The target was a DUF493 domain-containing protein from Bacteroidota.

Target sequence: METDTTEERLTRLLENQQWPLRYMFKFIVPNRDGNVDKVNQLMPSNGKLSYKHTPNLQYVSITCVAQMHSAEEIVGITSRVVAIPGAMAL

Starting antibody Fv, with VH and VL each numbered sequentially: VH: QVQLQESGGGLVQPRGSLKLSCAASGFTFSKYSMNWVRQAPGKGLEWVARIENKADNYATYYADSVRDRFTISRDDSQSMLYLQMNNLKTEDTGIYYCVRVMGGQLFDYWGQGTTLTVSS VL: DIQLTQSPSSLAVSAGEKVTMNCKSSQNLSDEDGYSNYLAWYRQKPGQSPKLLIYWAKIRKSGVPDRFTGSGSGTDFTLTISSVQAEDLAVYYCKQHLDLPTFGGGTKLEIK

Folding the sequences together gives this model.
Amino acid sequence: METDTTEERLTRLLENQQWPLRYMFKFIVPNRDGNVDKVNQLMPSNGKLSYKHTPNLQYVSITCVAQMHSAEEIVGITSRVVAIPGAMAL
Amino acid sequence: QVQLQESGGGLVQPRGSLKLSCAASGFTFSKYSMNWVRQAPGKGLEWVARIENKADNYATYYADSVRDRFTISRDDSQSMLYLQMNNLKTEDTGIYYCVRVMGGQLFDYWGQGTTLTVSS
Amino acid sequence: DIQLTQSPSSLAVSAGEKVTMNCKSSQNLSDEDGYSNYLAWYRQKPGQSPKLLIYWAKIRKSGVPDRFTGSGSGTDFTLTISSVQAEDLAVYYCKQHLDLPTFGGGTKLEIK
Repeated sequence: METDTTEERLTRLLENQQWPLRYMFKFIVPNRDGNVDKVNQLMPSNGKLSYKHTPNLQYVSITCVAQMHSAEEIVGITSRVVAIPGAMAL
Repeated sequence: QVQLQESGGGLVQPRGSLKLSCAASGFTFSKYSMNWVRQAPGKGLEWVARIENKADNYATYYADSVRDRFTISRDDSQSMLYLQMNNLKTEDTGIYYCVRVMGGQLFDYWGQGTTLTVSS
Repeated sequence: DIQLTQSPSSLAVSAGEKVTMNCKSSQNLSDEDGYSNYLAWYRQKPGQSPKLLIYWAKIRKSGVPDRFTGSGSGTDFTLTISSVQAEDLAVYYCKQHLDLPTFGGGTKLEIK
């Protein structure tokens, strides 16, 4: 039994884009097990990052705006983040 | 495991030149922006220079104190970062750290440092 | 450029005591929405290179003990160590990560 993955949906959305383009990544992770570190390490180093968190700091939303050069870069980053337990791509 | 190893420090006369190297391993070097940070003896930390990855056309940035004297460069095929330092001043004396940047402009891994002494 | 002023420049405390140190920025370090505060704290133990402790003012780096807490917003930031241990002997630097990097002058923590 299959459902569309985030990877498959992103691939379809990005197939005919002109490159480079400005892309906004948005993820939510549980603030445990170094997850925020893991997300930050996976973002483009020159990306503009911002965050929000729940009042109790148990979840962190991370936004990264960066110039991206291929769909494969975007899908690759997104796939690695969503592999983090409890992580969601928005 | 991420490793950054600096080399090439030493004793140099004022107005002299020296080139620092940093060997990187344990990560895909070509994907990361890289920096040099220095620390004068008994003093605080000072950012020196940054070089972006290939996707950002290897753009370079310098602190005002070193602009036009220092040149940061990289060789992605050898996973090496360099700092060419010309017209050295005694104020350039210190420990020079090779630093990796993670997202958010955060310095997540630092080398052990290499020492430059500029003295008459 | 963004100037960071740390205080005190040094302090000495006994193990188990609470320590507070401050970092003041010449410019607002928050984004337009006021949520993200681009202030990090680094620890440099004697003879070692610096290590990242806290970023976005409040988020602890993986492996950093709970006794380290970052707080503050805008231009005024605080690092608190709730129960200081002998291994906390170090110089602590704040750094802004909003623009090209700048560091504070450091706070030296000694353990009596």

All structures and changes in binding described here were predicted by computation, and none was confirmed by measurement.

The first step was VL S36G, which the model suggested left affinity far lower than in the starting design. VL S36, in CDR-L1, had rested against target S50 and Y51 and hydrogen bonded to the backbone of Y51. With glycine, the complex could not be modelled reliably. Glycine has no hydroxyl to offer a target strand and also makes a loop more flexible, and either effect could have contributed. The serine was kept.

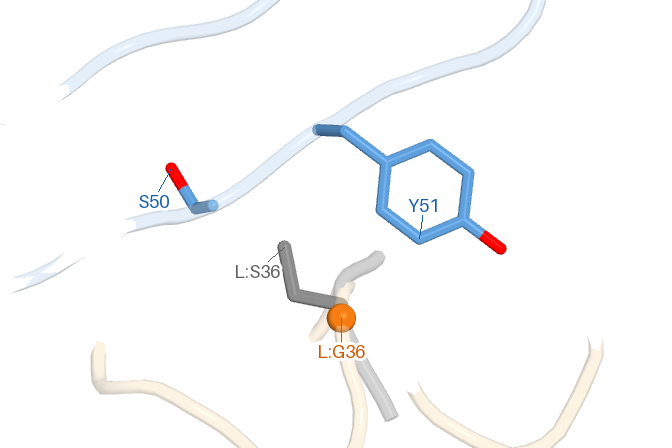
VL S36G beside target S50 and Y51, with the old side chain in gray, the new one in orange and target residues in blue. Each close-up shows one of several predicted models, with close polar atoms joined by dashes; some don't hold up in repeat predictions, and the text doesn't count them.

For the VL Y38R variant, predicted affinity stayed about level. The CDR-L1 tyrosine had both packed against target L49 and hydrogen bonded to its backbone. Arginine gave up the packing but preserved the bond, which suggested that a donor long enough to reach the backbone mattered more than the ring. With nothing gained, the edit was not adopted.

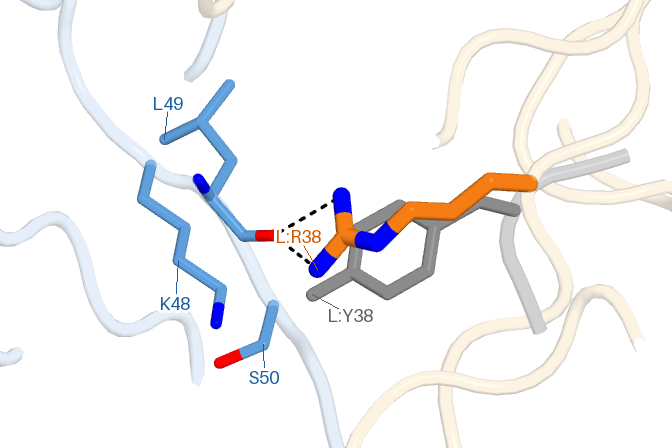
VL Y38R with target K48, L49 and S50.

VH D56N + VL I59P likely disfavored complex formation. In CDR-H2, asparagine retained the aspartate's hydrogen bond to target N46 but no longer packed against it. In CDR-L2, the isoleucine had covered target V36, whereas proline lay against target Y51. VL S62 gained a hydrogen bond to target D37, but VL S36 lost its packing on target Y51, and VL W56 its backbone bond to that residue. Proline restricts the backbone and may have disturbed its neighbors, although the two edits could not be separated. Both were discarded.

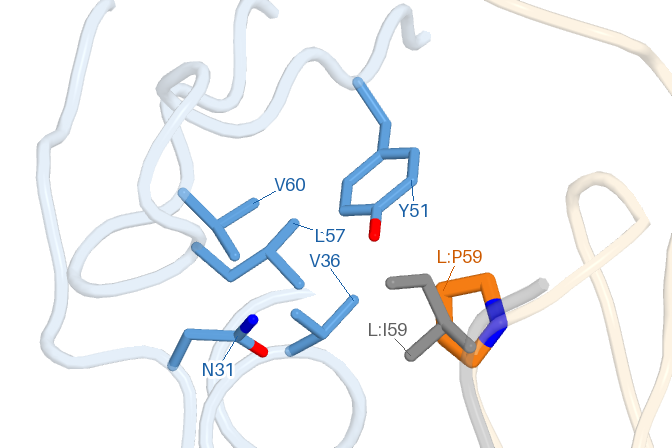
VL I59P with target N31, V36, Y51, L57 and V60.

The model suggested that VH Y32F + VL S36R left affinity far lower than before. VH Y32, in CDR-H1, had only grazed target Q41 and S45, while VL S36 had been bonded to the backbone of target Y51. No dependable pose emerged for the variant. Together with the glycine result, this hinted that VL position 36 needed a small polar side chain, though removal of the VH hydroxyl might also have cost something. The starting design remained the best so far.

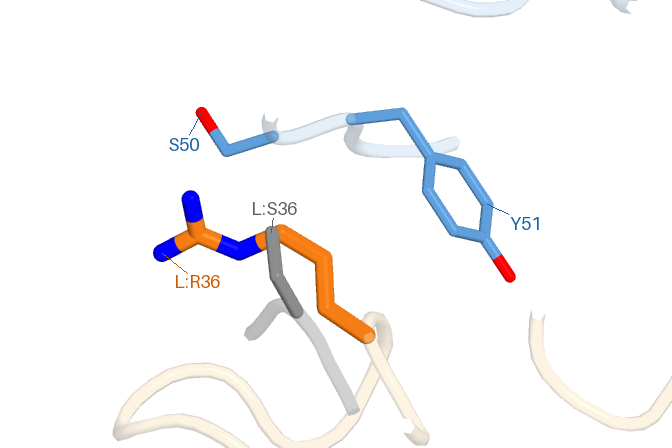
VL S36R with target S50 and Y51.

For the VH L106F + VL Y55V variant, predicted affinity fell steeply. VL Y55, a framework residue, had packed against V36 and D37 of the target helix and hydrogen bonded to both the side chain and backbone of D37. VH L106, in CDR-H3, had hardly reached target N40. The variant had no credible pose to inspect. Valine lacks the reach and hydroxyl of tyrosine, a plausible cause, but crowding by the new phenylalanine could not be excluded. Neither edit was kept.

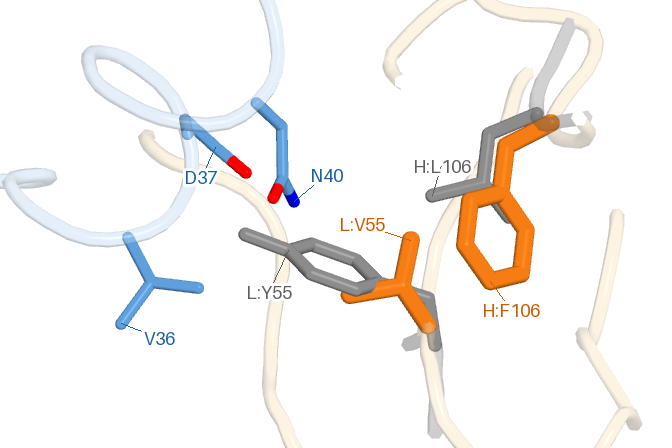
VL Y55V and VH L106F with target V36, D37 and N40.

VH E52P + VL S62D likely favored complex formation, and this variant became the best design so far. The CDR-H2 glutamate had only brushed target N46, and proline made no consistent contact at all. In CDR-L2, aspartate kept the serine's backbone hydrogen bond to target D37 and packed against target G34 instead of D37. It also placed a negative charge near that of D37, which is normally unfavorable. These contacts did not readily explain the gain.

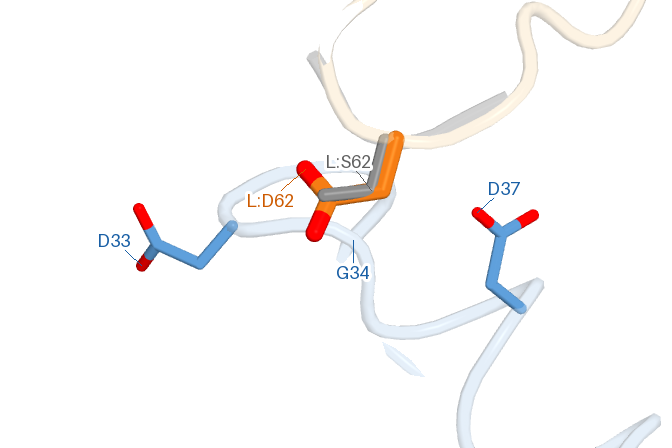
VL S62D with target D33, G34 and D37.

The model suggested that VH G103V + VH G104V left affinity far below that of the best design so far. Both CDR-H3 glycines had lain lightly against target L49, with VH G103 also near target N40. The variant could not be placed on the target with confidence. Two adjacent branched side chains may have overfilled the space or denied the loop backbone angles that glycine adopts easily. Both glycines stayed.

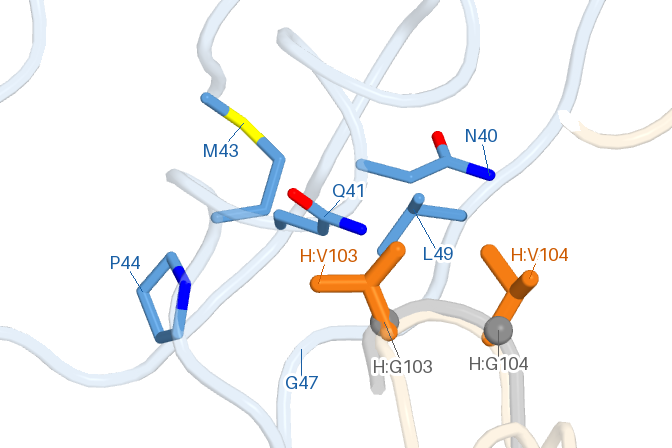
VH G103V and VH G104V, laid onto the earlier design's pose, with target N40, Q41, M43, P44, G47 and L49.

For the VH Y32D + VL R60Y variant, predicted affinity dropped sharply. Neither original residue had made much contact: VH Y32 skimmed target Q41 and S45, and VL R60, in CDR-L2, skimmed target D37. The variant gave no reliable pose, and such faint contacts did not account for so large a loss. Removing a positive charge near an acidic part of the target, or a ring that supported CDR-H1, were possible causes. The pair was dropped.

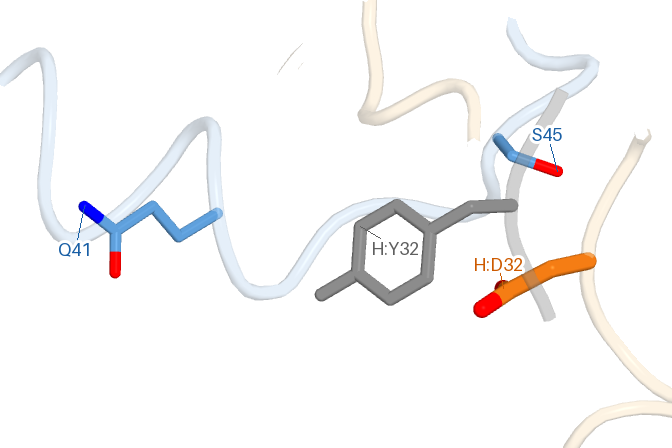
VH Y32D with target Q41 and S45.

The reversion VL D62S likely left complex formation about unchanged. Serine lost both the packing on target G34 and the like-charge approach to target D37, while the backbone hydrogen bond to D37 persisted. Because this variant carried only VH E52P, it pointed to the proline as the main source of the earlier gain, perhaps through an effect on the shape of CDR-H2. The best design so far retained VL D62.

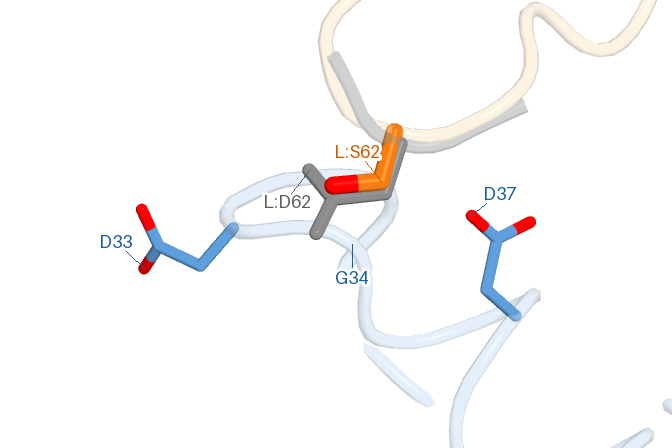
VL D62S with target D33, G34 and D37.

The model suggested that VH D56S + VL Y38N left affinity lower than before. VH D56 had packed against and hydrogen bonded to target N46, which serine scarcely reached. VL Y38 had bonded to the backbone of target L49, whereas asparagine made no lasting contact. Both replacements were polar but apparently too short to do the same work, and their shares of the loss were unknown. Neither was carried forward.

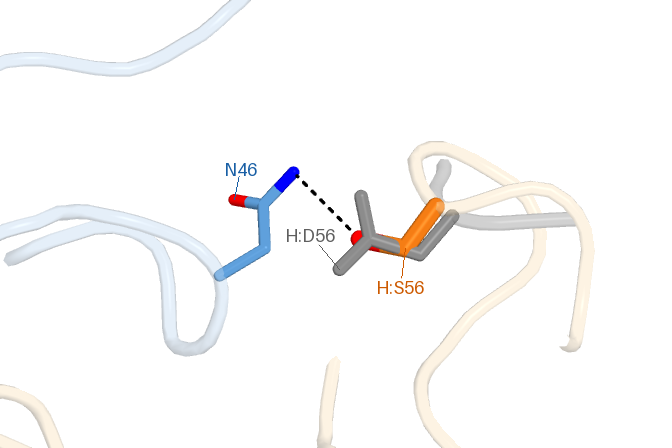
VH D56S with target N46.

For the VL W56M variant, predicted affinity rose. The CDR-L2 tryptophan had spread across target V36, N40, L49, Y51 and I62, with a backbone hydrogen bond to Y51. Methionine packed only against L49 and Y51, and the pose shifted. VH Y32 now packed on target S45, VH V101 formed a backbone hydrogen bond to that serine, and VH A55 met target Q67. In exchange, VH D56 lost its packing on target N46, and VL S36 its packing on target S50 and Y51. A slimmer, flexible hydrophobic side chain seemed to let VH settle more favorably against the target loop. The edit was adopted.

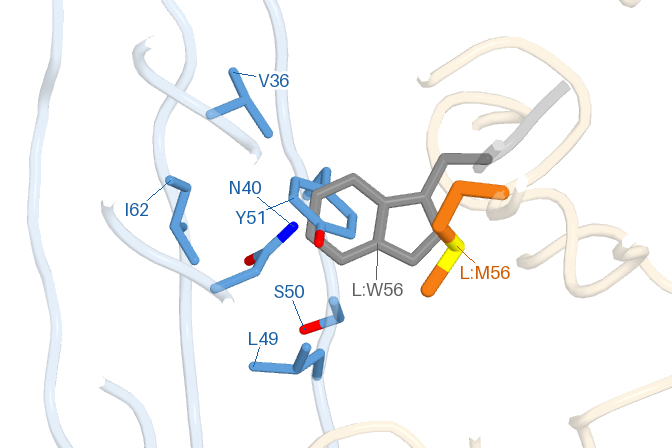
VL W56M with target V36, N40, L49, S50, Y51 and I62.

VL Y35E likely made little difference to complex formation. The CDR-L1 tyrosine had packed against target K52 and H53. Glutamate still lay along K52 and replaced the packing on H53 with a hydrogen bond to its backbone. The exchange appeared to be roughly even, and the best design so far was unchanged.

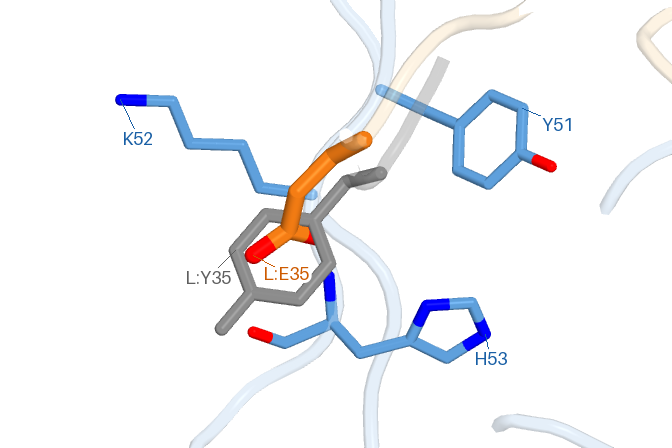
VL Y35E with target Y51, K52 and H53.

The model suggested that VH G103A + VL Y35E left affinity higher than before. The glutamate made the same contacts as it had alone. VH G103 had been only loosely in touch with target P44, S45, G47 and L49, but alanine packed against M43, G47 and L49, and VL S36 regained its packing on target S50. Since the glutamate was neutral by itself, the alanine probably supplied the gain. Its methyl group seemed to fill a small hydrophobic gap without the bulk of the earlier valine pair. Both edits were carried forward.

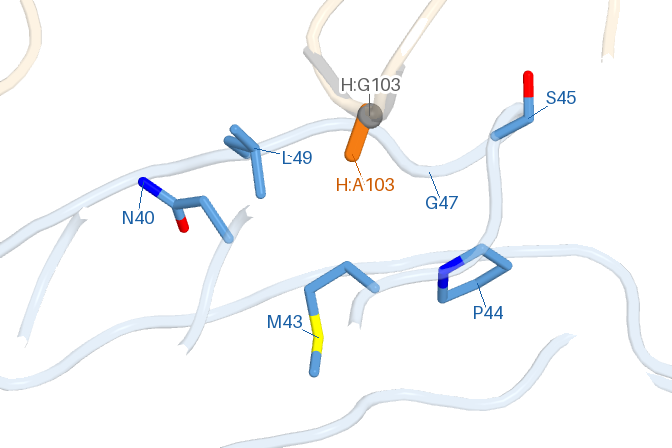
VH G103A with target N40, M43, P44, S45, G47 and L49.

For the VL Y38R + VL D62S variant, predicted affinity held roughly steady. Arginine again kept the hydrogen bond to the backbone of target L49, but brought its positive charge close to target K48. Serine kept the backbone bond to target D37 and added hydrogen bonds to D37 and Q41, while VL M56 gained a backbone bond to target Y51. Repulsion may have offset these additions, or exposed bonds competing with water may have been worth little. The edits were set aside.

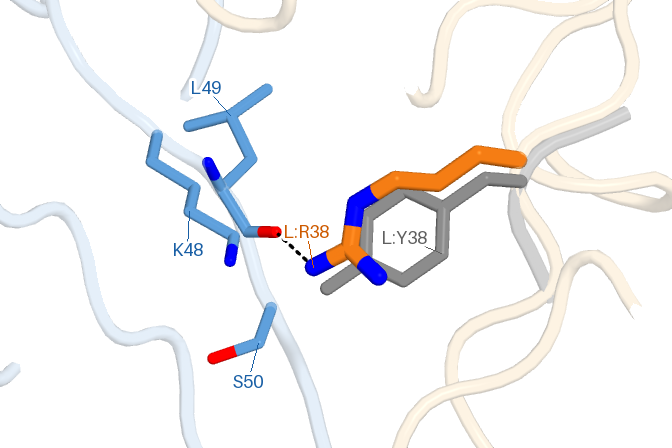
VL Y38R with target K48, L49 and S50.

The reversion VL M56W likely disfavored complex formation. Tryptophan touched target V36, N40 and S50 in addition to the L49 and Y51 covered by methionine, and VL R60 gained a salt bridge to target D33. However, VL I59 lost its packing on target Y51. Broader contact again did not mean tighter predicted binding, perhaps because the rigid ring hindered the fit of surrounding residues. Methionine was retained.

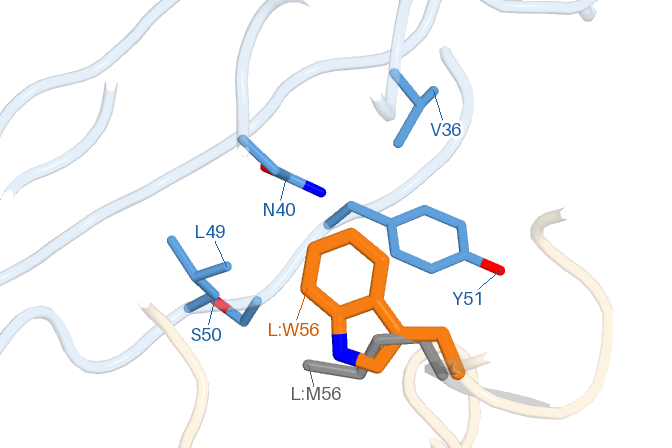
VL M56W with target V36, N40, L49, S50 and Y51.

The model suggested that VL Y55D + VL R60H left affinity far lower than before. VL Y55 had packed against and hydrogen bonded to target D37 and N40. Aspartate lost all of this and bonded to target Y51 instead. Histidine, like the arginine, only skirted target D37, and new packing of VH M102 on target Q41 did not compensate. As with valine, losing the tyrosine's hold on the helix was a plausible cause. The pair also made the binder more negative beside an acidic patch, so the arginine could have mattered too. Both edits were rejected.

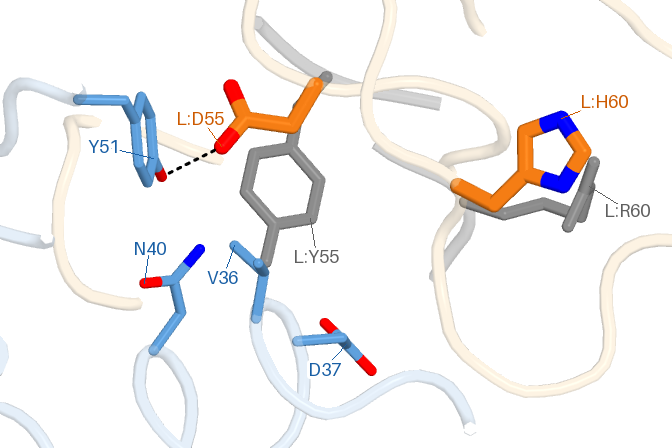
VL Y55D and VL R60H with target V36, D37, N40 and Y51.

For the VL E35D + VL D62S variant, predicted affinity remained about the same. The shorter acid still packed against target K52, but bonded to the side chain of H53 instead of its backbone. Serine again added hydrogen bonds to target D37 and Q41, while VL S36 lost its packing on target S50. Both edited positions appeared tolerant, and the best design so far stood.

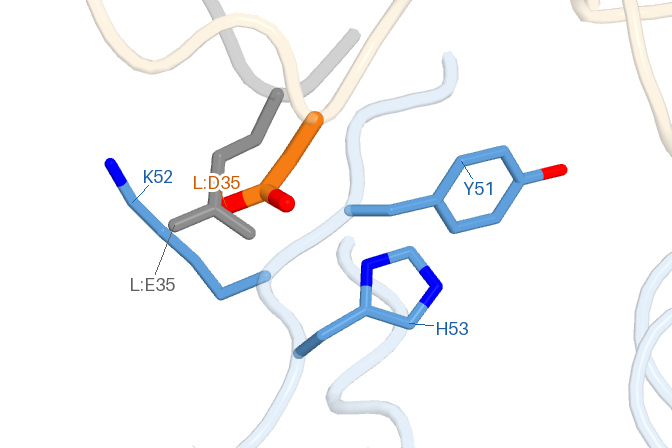
VL E35D with target Y51, K52 and H53.

VH S33H + VL M56Y likely disfavored complex formation strongly. In CDR-H1, histidine preserved the serine's backbone hydrogen bond to target S45 and added packing on target N46. Tyrosine covered target L49 and Y51 as methionine had, and also bonded to the backbone of L49. The contacts alone gave no reason for the loss. A bulky ring at VL position 56 fitted the pattern seen with tryptophan, but the larger histidine might equally have been responsible. Neither edit was kept.

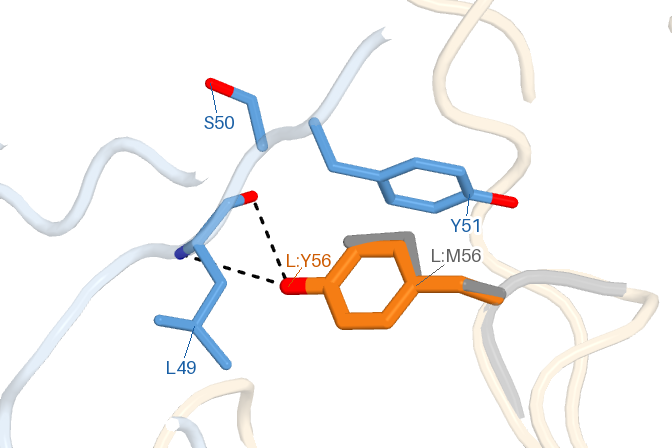
VL M56Y with target L49, S50 and Y51.

The best design overall carried VH E52P + VH G103A + VL Y35E + VL W56M + VL S62D. It was predicted to bind far better than the starting design, with a confidently modelled interface.

Final sequence: VH: QVQLQESGGGLVQPRGSLKLSCAASGFTFSKYSMNWVRQAPGKGLEWVARIPNKADNYATYYADSVRDRFTISRDDSQSMLYLQMNNLKTEDTGIYYCVRVMAGQLFDYWGQGTTLTVSS VL: DIQLTQSPSSLAVSAGEKVTMNCKSSQNLSDEDGESNYLAWYRQKPGQSPKLLIYMAKIRKDGVPDRFTGSGSGTDFTLTISSVQAEDLAVYYCKQHLDLPTFGGGTKLEIK

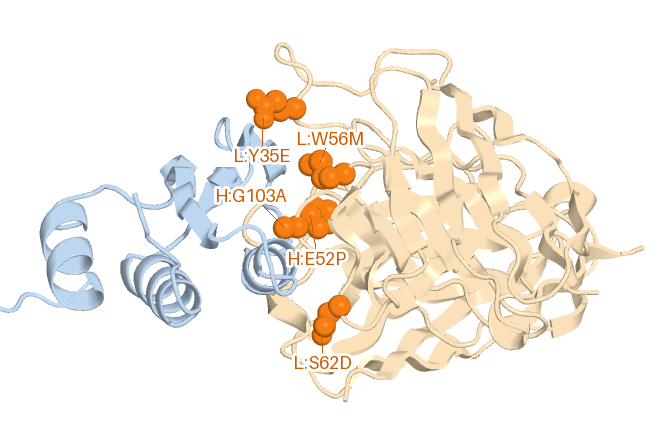
The whole final complex, with the target in pale blue, the binder in pale orange and side chains that differ from the start as orange spheres.

Along the target strand from L49 to H53, the predictions favored hydrogen bonds to the backbone, supplied by a small serine at VL 36 and a long donor, tyrosine or arginine, at VL 38. Target L49 and Y51 were best covered by a flexible methionine at VL 56, with VL I59 bridging target Y51 and V36. Near target K52, which formed a salt bridge with VL D33, tyrosine, glutamate and aspartate were all tolerated at VL 35. On the target helix, the favored design held D37 and N40 with VL Y55 and paired D37 with the positive charge of VL K61, while VL 62 could be serine or aspartate.

At the target loop from M43 to G47, the predictions favored a close approach by VH, with backbone bonds from VH S33 and V101 to target S45 and from VH G104 to target G47. They also favored alanine at VH 103 and, for less evident reasons, proline at VH 52. They argued against removing the side chain at VL 36 or placing a bulky ring at VL 56 and, on the weaker evidence of paired edits, against shortening VL 38 or 55, replacing VH Y32 or VL R60, or putting branched side chains at both VH 103 and 104.